# Fitting a minibinder to a Streptomyces ricin domain protein

A surface that mixes acidic, basic and nonpolar groups poses an awkward problem: a binder must cover the greasy parts without stranding charges or pushing like charges together. This site, formed by strands and loops of a RICIN domain-containing protein from an unclassified Streptomyces, offered such a mixture to a 63-residue helical minibinder. All structures and outcomes here were computed, so experiments might tell a different story.

Target sequence: MKRSTIRAISGSTAFAALMLIWAGPAHAAPSYVLKDLQTHLCLTASNIDRGFATRDCKEGDLYQRFALESLNDGTLAIMSDGTGKCLDGSQDGNVYQTTCNAQNPYMHWYVTERGKDSYSYRSKGTGLCLDSRGDGSAYGRECNSGDYQVWSRIAP

Starting binder: MSLADLEGLSPDEIMAKLREAFRQPEVVLSLEEWSRFRQGLEELGFDPALAYQEYVRIKEEQQ

Structure prediction before any mutation:
């Protein structure tokens, strides 16, 4: 006659799962402007195609702001605040926006500190570093010690 | 909120529902959650970039 009553809660299992999905391991990634140390131009996600460029830094421009999300493999995803897509690079040196996918190594970037608040980014998928030129192009290139591959993180 | 809650809604109604959800402080989207949500918004014909821009705006206001 000493039986503990265990209440089964069954009616809210689906709702609890949805709440856990929304409130689960999610965390707010910080956003930065990424300014090339040599050119003083800011990485810019295109709002009309998949491209990237560097352009004159414009205060408040969402397309020049990037959320930097740490991934479980020790890399970062670099997500455009303007488009919600991730920085991706191919072996031919093209860089472009892609649908974010944590299992896609071509949008995973190793980070090397190059100075105060300044970093270079090496693609896990290609081994190439994010690079640019004074003409506003952005691309992947063999990693070197030059300032064209160094990006200052500036709080927006 | 789930993507099923958005089926059949106009773009303005979808945005209103998204704002209501994003205003909840505990709603913070990981990369994986956003990827799934983006795909669902595309299937509904809603522009995922507009959704993400609104998410960013709302979360900045909560700082």
């Amino acid at each position: 006659m000493k039986r503990s009553t265990i209440r089964a809660i069954s009616g809210s299992t689906a709702f609890a799962a949805l709440m856990l999905i929304w409130a689960g391991p999610a965390h707010a990634a910080p956003s930065y402007v990424l300014k090339d140390l040599q050119t003083h131009l800011c990485l810019t996600a295109s709002n009309i195609d998949r491209g990237f460029a560097t352009r004159d830094c414009k205060e408040g421009d969402l397309y020049q702001r990037f959320a930097l999300e740490s991934l479980n493999d020790g890399t970062l995803a670099i997500m455009s605040d303007g488009t919600g897509k991730c920085l991706d690079g191919s072996q031919d040196g093209n860089v472009y926006q892609t649908t974010c996918n944590a299992q896609n190594p071509y949008m995973h970037w190793y980070v090397t500190e190059r100075g105060k608040d300044s970093y270079s980014y090496r693609s896990k998928g290609t081994g190439l570093c994010l690079d640019s030129r004074g003409d506003g192009s952005a691309y992947g290139r063999e990693c070197n010690s030059g300032d064209y591959q160094v990006w200052s993180r500036i709080a927006p | 909120m789930s993507l099923a809650d958005l089926e059949g809604l106009s773009p303005d109604e979808i945005m209103a529902k998204l704002r209501e959800a994003f205003r909840q402080p505990e709603v913070v989207l990981s990369l994986e959650e956003w990827s799934r949500f983006r795909q669902g918004l595309e299937e509904l014909g809603f522009d995922p970039a507009l959704a993400y821009q609104e998410y960013v705006r709302i979360k900045e206001e909560q700082q």

Each trial modified the reference, meaning the best design so far, and was compared with it.

## Trial 1

With Ser30 to Asp and Glu60 to Asp, predicted affinity rose. The shorter Asp60, on the binder's third helix, kept the salt bridge to target Arg65. Loop residue Asp30 brought a like charge near target Glu69, which serine had only grazed. These contacts did not explain the gain, but both substitutions were carried forward.

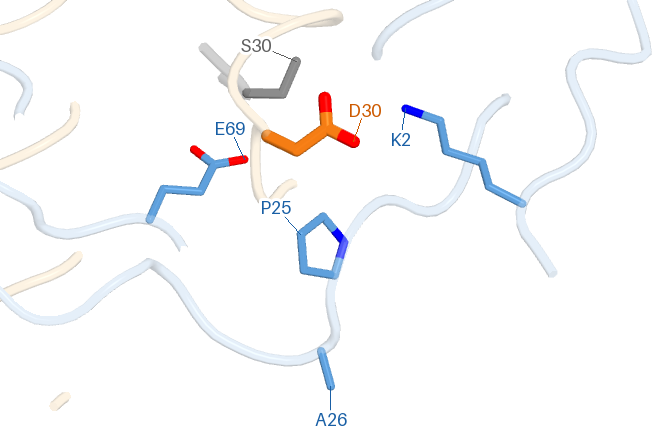
Ser30 to Asp near target Pro25 and Glu69, with the old side chain gray, the new one orange and target residues blue. Throughout, dashed lines are the polar contacts of just the one model drawn; the text counts only contacts that most of the models share.

## Trial 2

Glu32 to Tyr and Gly40 to Trp, both in the second helix, lowered predicted affinity. Glu32 had rested against target Ala102 and hydrogen-bonded to Gln103. Neither aromatic replacement found a lasting partner, so the added bulk apparently offered little. The reference stayed.

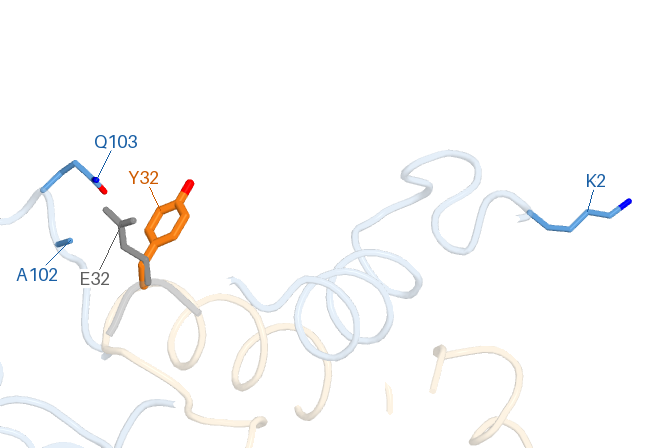
Glu32 to Tyr beside target Ala102 and Gln103.

## Trial 3

Ser2 to Val and Leu29 to Phe left predicted affinity about level. The original loop residues had only brushed target Ala16, Ala17 and Met19, and their replacements made no persistent contact. The pose moved, and neither was kept.

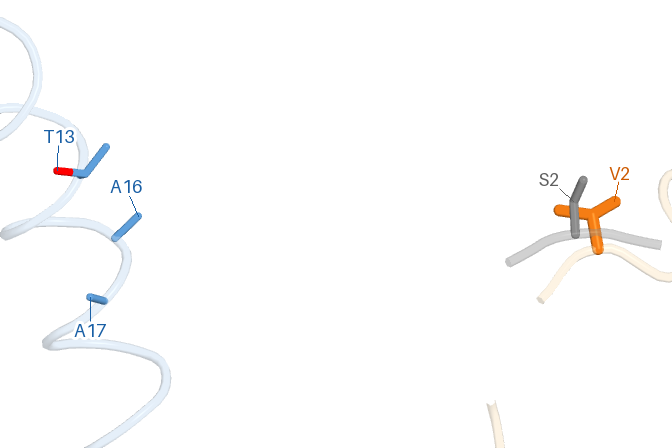
Ser2 to Val near target Ala16 and Ala17.

## Trial 4

After Ser2 to Glu and Tyr52 to Gln, the modelled interface deteriorated sharply, with no reliable placement of the binder. Ser2 had been peripheral, whereas Tyr52, on the third helix, had covered target Met79, Asp81 and Gly84. Glutamine may have been too small for that job, though it was not tested alone. Both were discarded.

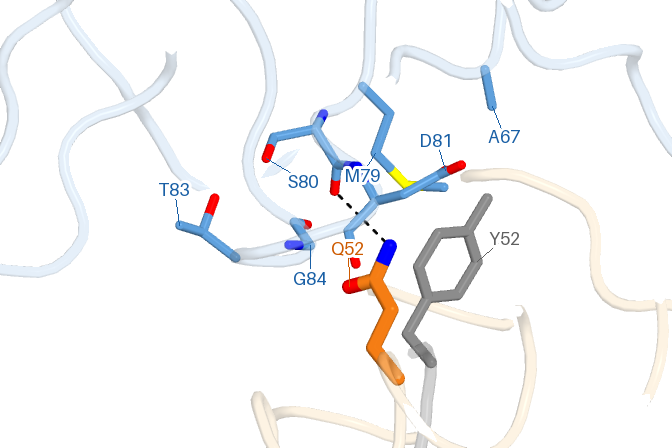
Tyr52 to Gln among target Met79, Asp81 and Gly84.

## Trial 5

The variant with Glu32 to Asn and Glu33 to Gln was predicted to bind better and became the reference. Asn32 lost the hydrogen bond to target Gln103 and only skimmed Ala102. Position 33 stayed marginal, near target Gly24. Removing two negative charges in the general vicinity of target Glu69 may have helped, but direct contacts showed no clear cause.

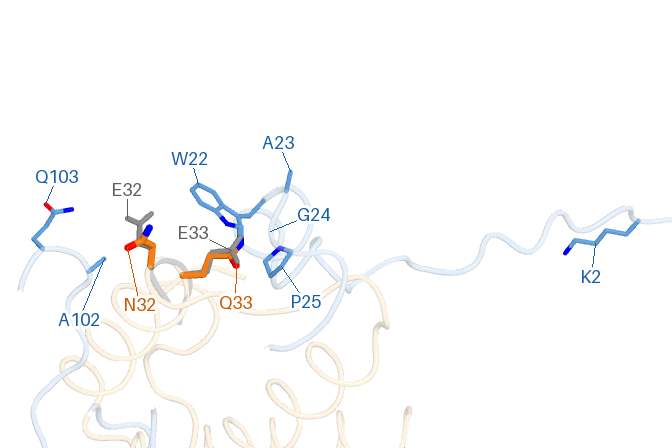
Glu32 to Asn and Glu33 to Gln near target Gly24, Pro25, Ala102 and Gln103.

## Trial 6

Predicted affinity fell steeply with Ala21 to Gly, Val28 to Asn and Leu29 to Glu, and the binder's position became uncertain. Only loop residue Val28 had made steady contacts, against target Pro25, His27 and Ala28. A polar amide might suit that patch poorly, and glycine might have loosened the first helix. None was retained.

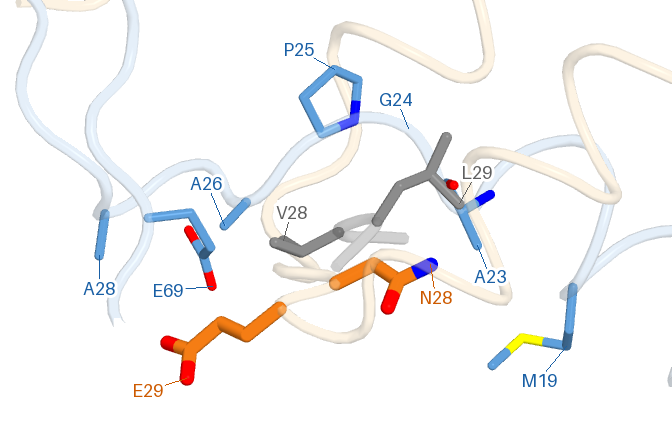
Val28 to Asn and Leu29 to Glu near target Pro25, Ala28 and Glu69.

## Trial 7

Met1 to Leu with Asn32 to Tyr was predicted to bind much worse and was dropped. The binder's N-terminus traded packing on target Phe15 and a backbone hydrogen bond with Ala16 for contact with Leu20. Tyr32 did lie against target Ala102, but the pose shifted and binder Trp34 lost target Met79, possibly outweighing the new contacts.

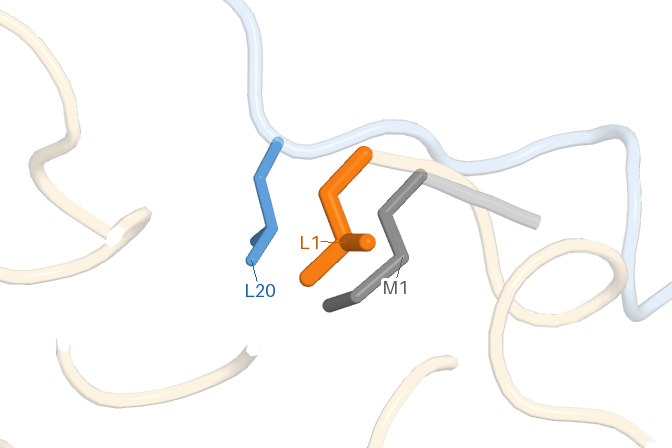
Met1 to Leu beside target Leu20, with the old binder overlaid on the new pose.

## Trial 8

With Glu20 to Ala, Arg38 to Asp and Tyr52 to Arg, predicted affinity increased greatly. Arg38, in the second helix, had hydrogen-bonded to the backbone of target Gly84 but crowded the like-charged Lys85. Asp38 formed a salt bridge with that lysine instead, and binder Glu42 joined in.

Arg52 preserved tyrosine's packing against target Met79, Asp81 and Gly84 while adding a salt bridge to Asp81. Position 20 made no steady contact before or after. Better charge matching was the likely explanation, although no single substitution could be credited. All three entered the reference.

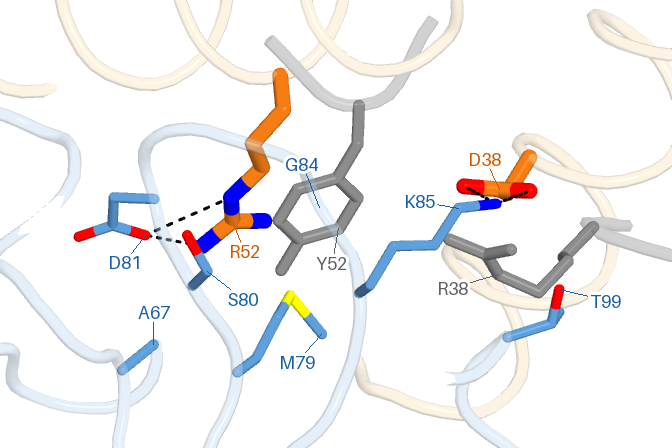
Tyr52 to Arg and Arg38 to Asp with target Met79, Asp81, Gly84 and Lys85.

## Trial 9

Phe22 to Tyr, Asn32 to Asp and Gly40 to Lys made little difference to predicted affinity. Positions 22 and 40 stayed off the interface, and Asp32 only grazed target Ala102 and Gln103. A shifted pose removed both binder Asp30's unfavorable approach to target Glu69 and Leu31's backbone hydrogen bond to it, perhaps an even trade. The reference stood.

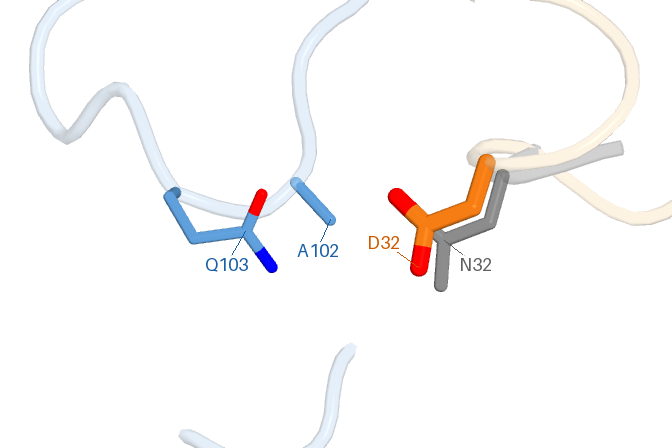
Asn32 to Asp near target Ala102 and Gln103.

## Trial 10

The modelled interface deteriorated badly under Glu26 to His, Asp30 to Tyr and Arg36 to His, leaving no trustworthy pose. Of the original residues, only Asp30 had been firmly engaged, against target Pro25 and near Glu69. Tyrosine may have been too bulky there, but the cause remained unresolved. The set was rejected.

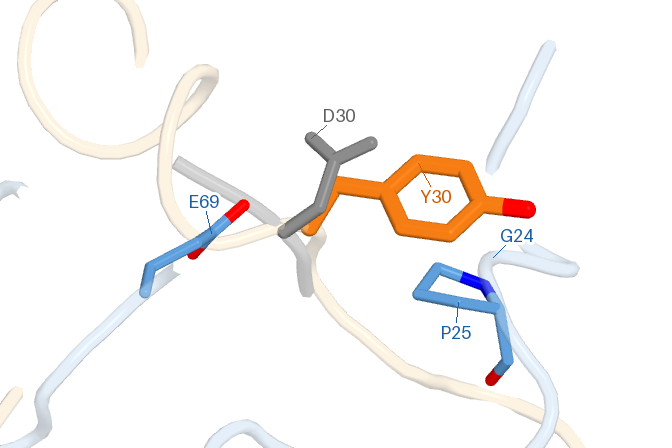
Asp30 to Tyr near target Pro25 and Glu69, with the variant overlaid on the earlier pose.

## Trial 11

Val28 to Ile and Arg36 to Ala were predicted to bind about as well as the reference and were not adopted. Isoleucine reproduced valine's contacts with target Pro25, His27 and Ala28, while position 36 merely exchanged a glancing contact with target Ile21 for one with Ala14.

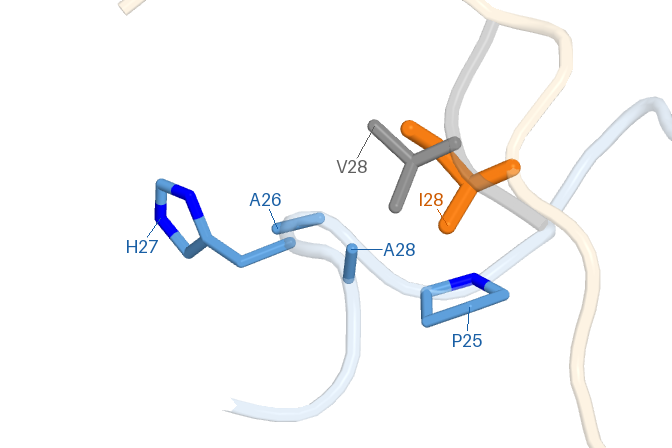
Val28 to Ile against target Pro25, His27 and Ala28.

## Trial 12

Predicted affinity held steady with Ser2 to Thr and Val28 to Ile. Position 2 had no stable partner either way, and Ile28 again met the same patch as valine. The pose moved and binder Glu26 reached target Trp22, but the reference was unchanged.

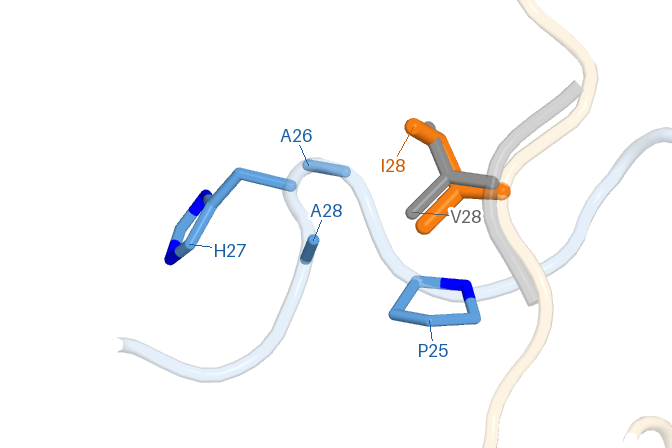
Val28 to Ile beside target Pro25, Ala26, His27 and Ala28.

## Trial 13

Leu29 to Ile together with Arg52 to Tyr caused a large decrease in predicted affinity. Ile29 lost leucine's contact with target Trp22. Tyr52 still covered target Met79, Asp81 and Gly84, but its neutral ring could not form the salt bridge. Either loss could have contributed, and neither substitution was kept.

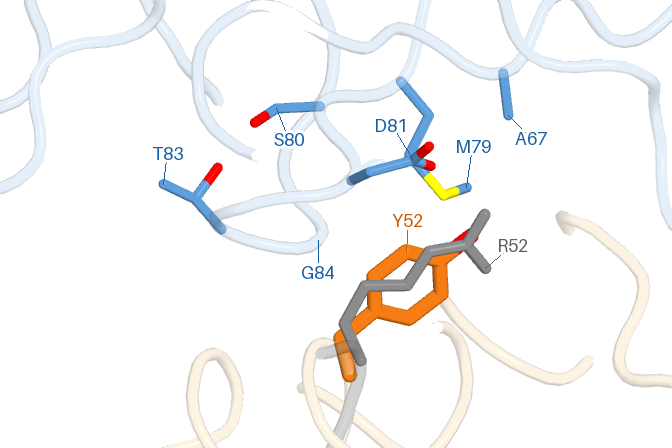
Arg52 to Tyr with target Met79, Asp81 and Gly84.

## Trial 14

For Gln39 to Thr and Arg52 to Tyr, predicted affinity fell, so the reference remained. Position 39 touched target Thr99 only lightly in both forms. The salt bridge to target Asp81 vanished again, as did binder Leu31's backbone hydrogen bond to Glu69. Two declines with different accompanying substitutions suggested that arginine's charge mattered.

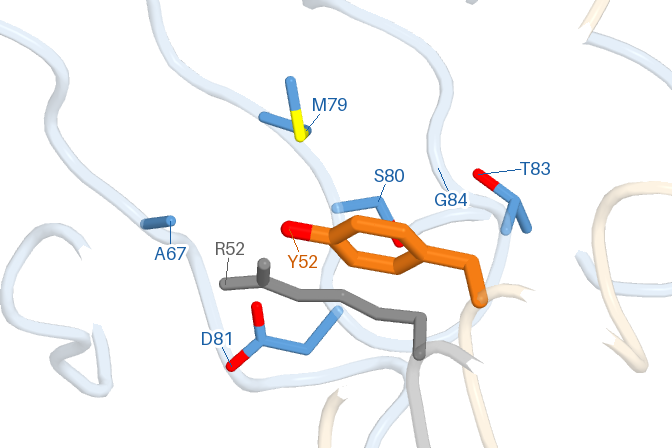
Arg52 to Tyr facing target Asp81, with Met79 and Gly84 nearby.

## Trial 15

The modelled interface improved with Val28 to Ile and Phe37 to Leu, and both were carried forward. Ile28 kept target His27 and Ala28 but lost Pro25. Position 37, in the second helix, had no steady target contact. Since Ile28 had accompanied two neutral outcomes, Leu37 may have helped through the binder's internal packing, though the contacts could not establish this.

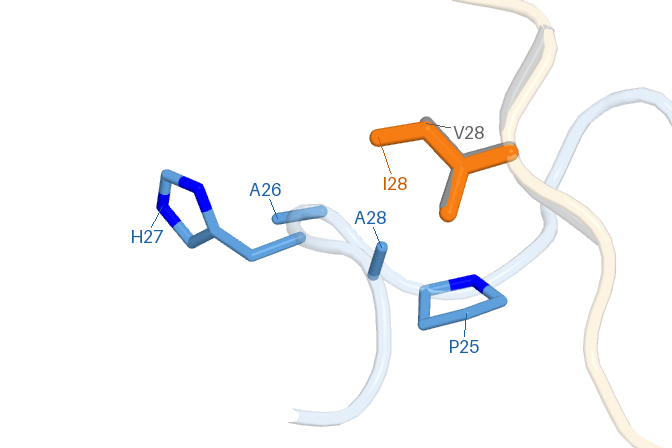
Val28 to Ile next to target His27 and Ala28.

## Trial 16

Leu31 to Lys and Asn32 to Lys produced a variant predicted to bind far worse, with no dependable pose. Asn32 had been marginal, but Leu31, at the start of the second helix, had nestled against target Glu69, Ala77, Cys100 and Ala102. Despite the nearby acid, lysine probably placed a charge in surroundings better suited to hydrocarbon. Both were discarded.

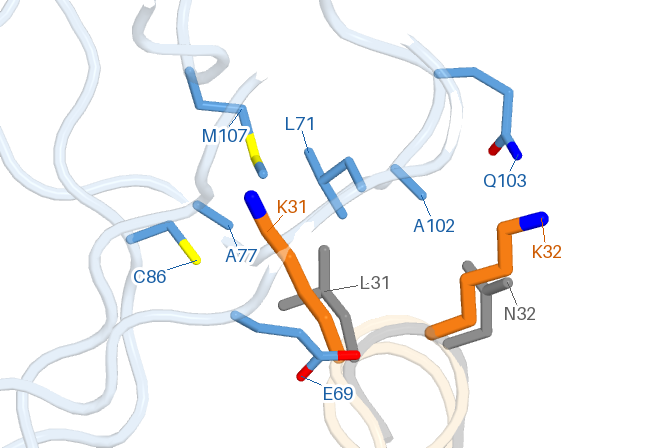
Leu31 to Lys and Asn32 to Lys near target Glu69, Ala77 and Ala102, with the variant overlaid on the earlier pose.

## Trial 17

Ala21 to Val and Leu44 to Arg scarcely altered predicted affinity, although the pose shifted. Neither helical position had engaged the target; Val21 now just reached target Leu20, and Arg44 found no partner. Neither was adopted.

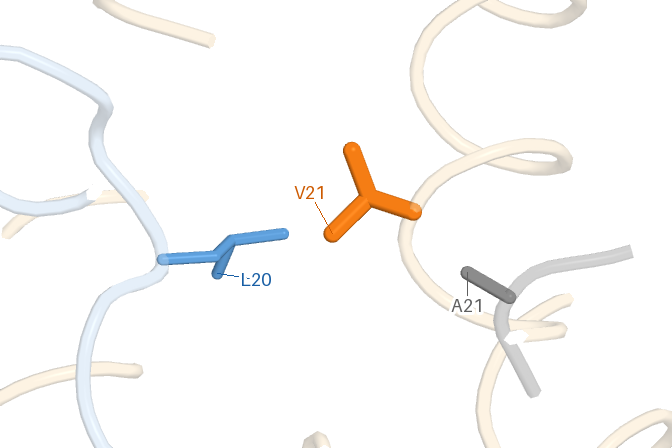
Ala21 to Val near target Leu20.

## Trial 18

With Ser2 to Thr and Leu50 to Glu, predicted affinity stayed much the same, as did the reference. Position 50 remained off the interface. Thr2 gained contact with target Phe15, and binder Met1 and Val27 with target Leu20, without evident benefit.

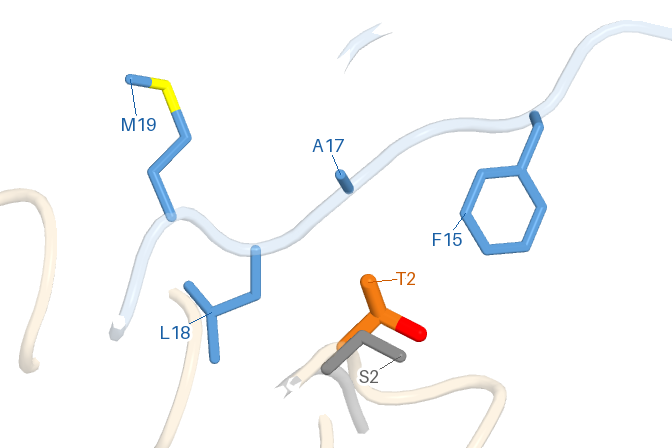
Ser2 to Thr beside target Phe15.

## The final design and the target's preferences

The best design came from trial 15 and combined the substitutions of trials 1, 5, 8 and 15. It was predicted to bind far better than the start, with a confidently modelled interface.

Final binder: MSLADLEGLSPDEIMAKLRAAFRQPEVILDLNQWSRLDQGLEELGFDPALARQEYVRIKDEQQ

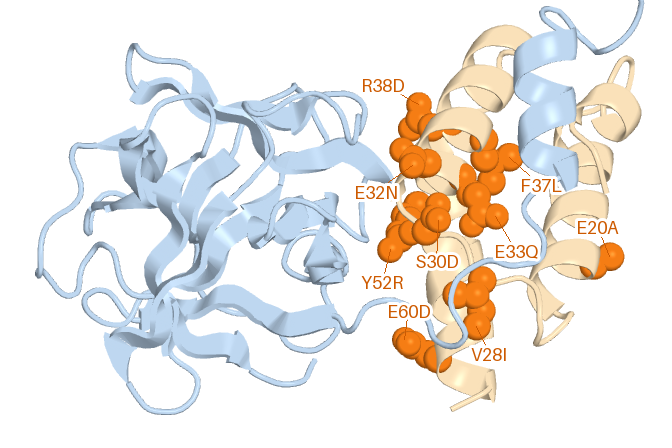
The final complex, with the target pale blue, the binder pale orange and side chains differing from the start as orange spheres.

The predictions favored matched charges across the second and third helices: acids at binder positions 38 and 42 for target Lys85, arginine at 52 to cover Met79 and pair with Asp81, and an acid at 60 for Arg65. They also favored keeping nonpolar anchors, with valine or isoleucine at binder position 28 against target His27 and Ala28, and leucine at 31 between Ala77, Cys100 and Ala102.

Three binder residues that were never varied supplied further contacts. Trp34 covered target Met79 and hydrogen-bonded to the Gly84 backbone, Ser35 bonded to the Cys100 backbone, and Gln53 bonded to Tyr63 and the Gly82 backbone.

The choices to avoid, each inferred from combined substitutions, were a positive charge facing target Lys85, neutral replacements for binder Arg52, polar or charged residues at 28 and 31, and tyrosine at 30 or 32. Extra contacts with the target's N-terminal stretch brought no clear predicted gain.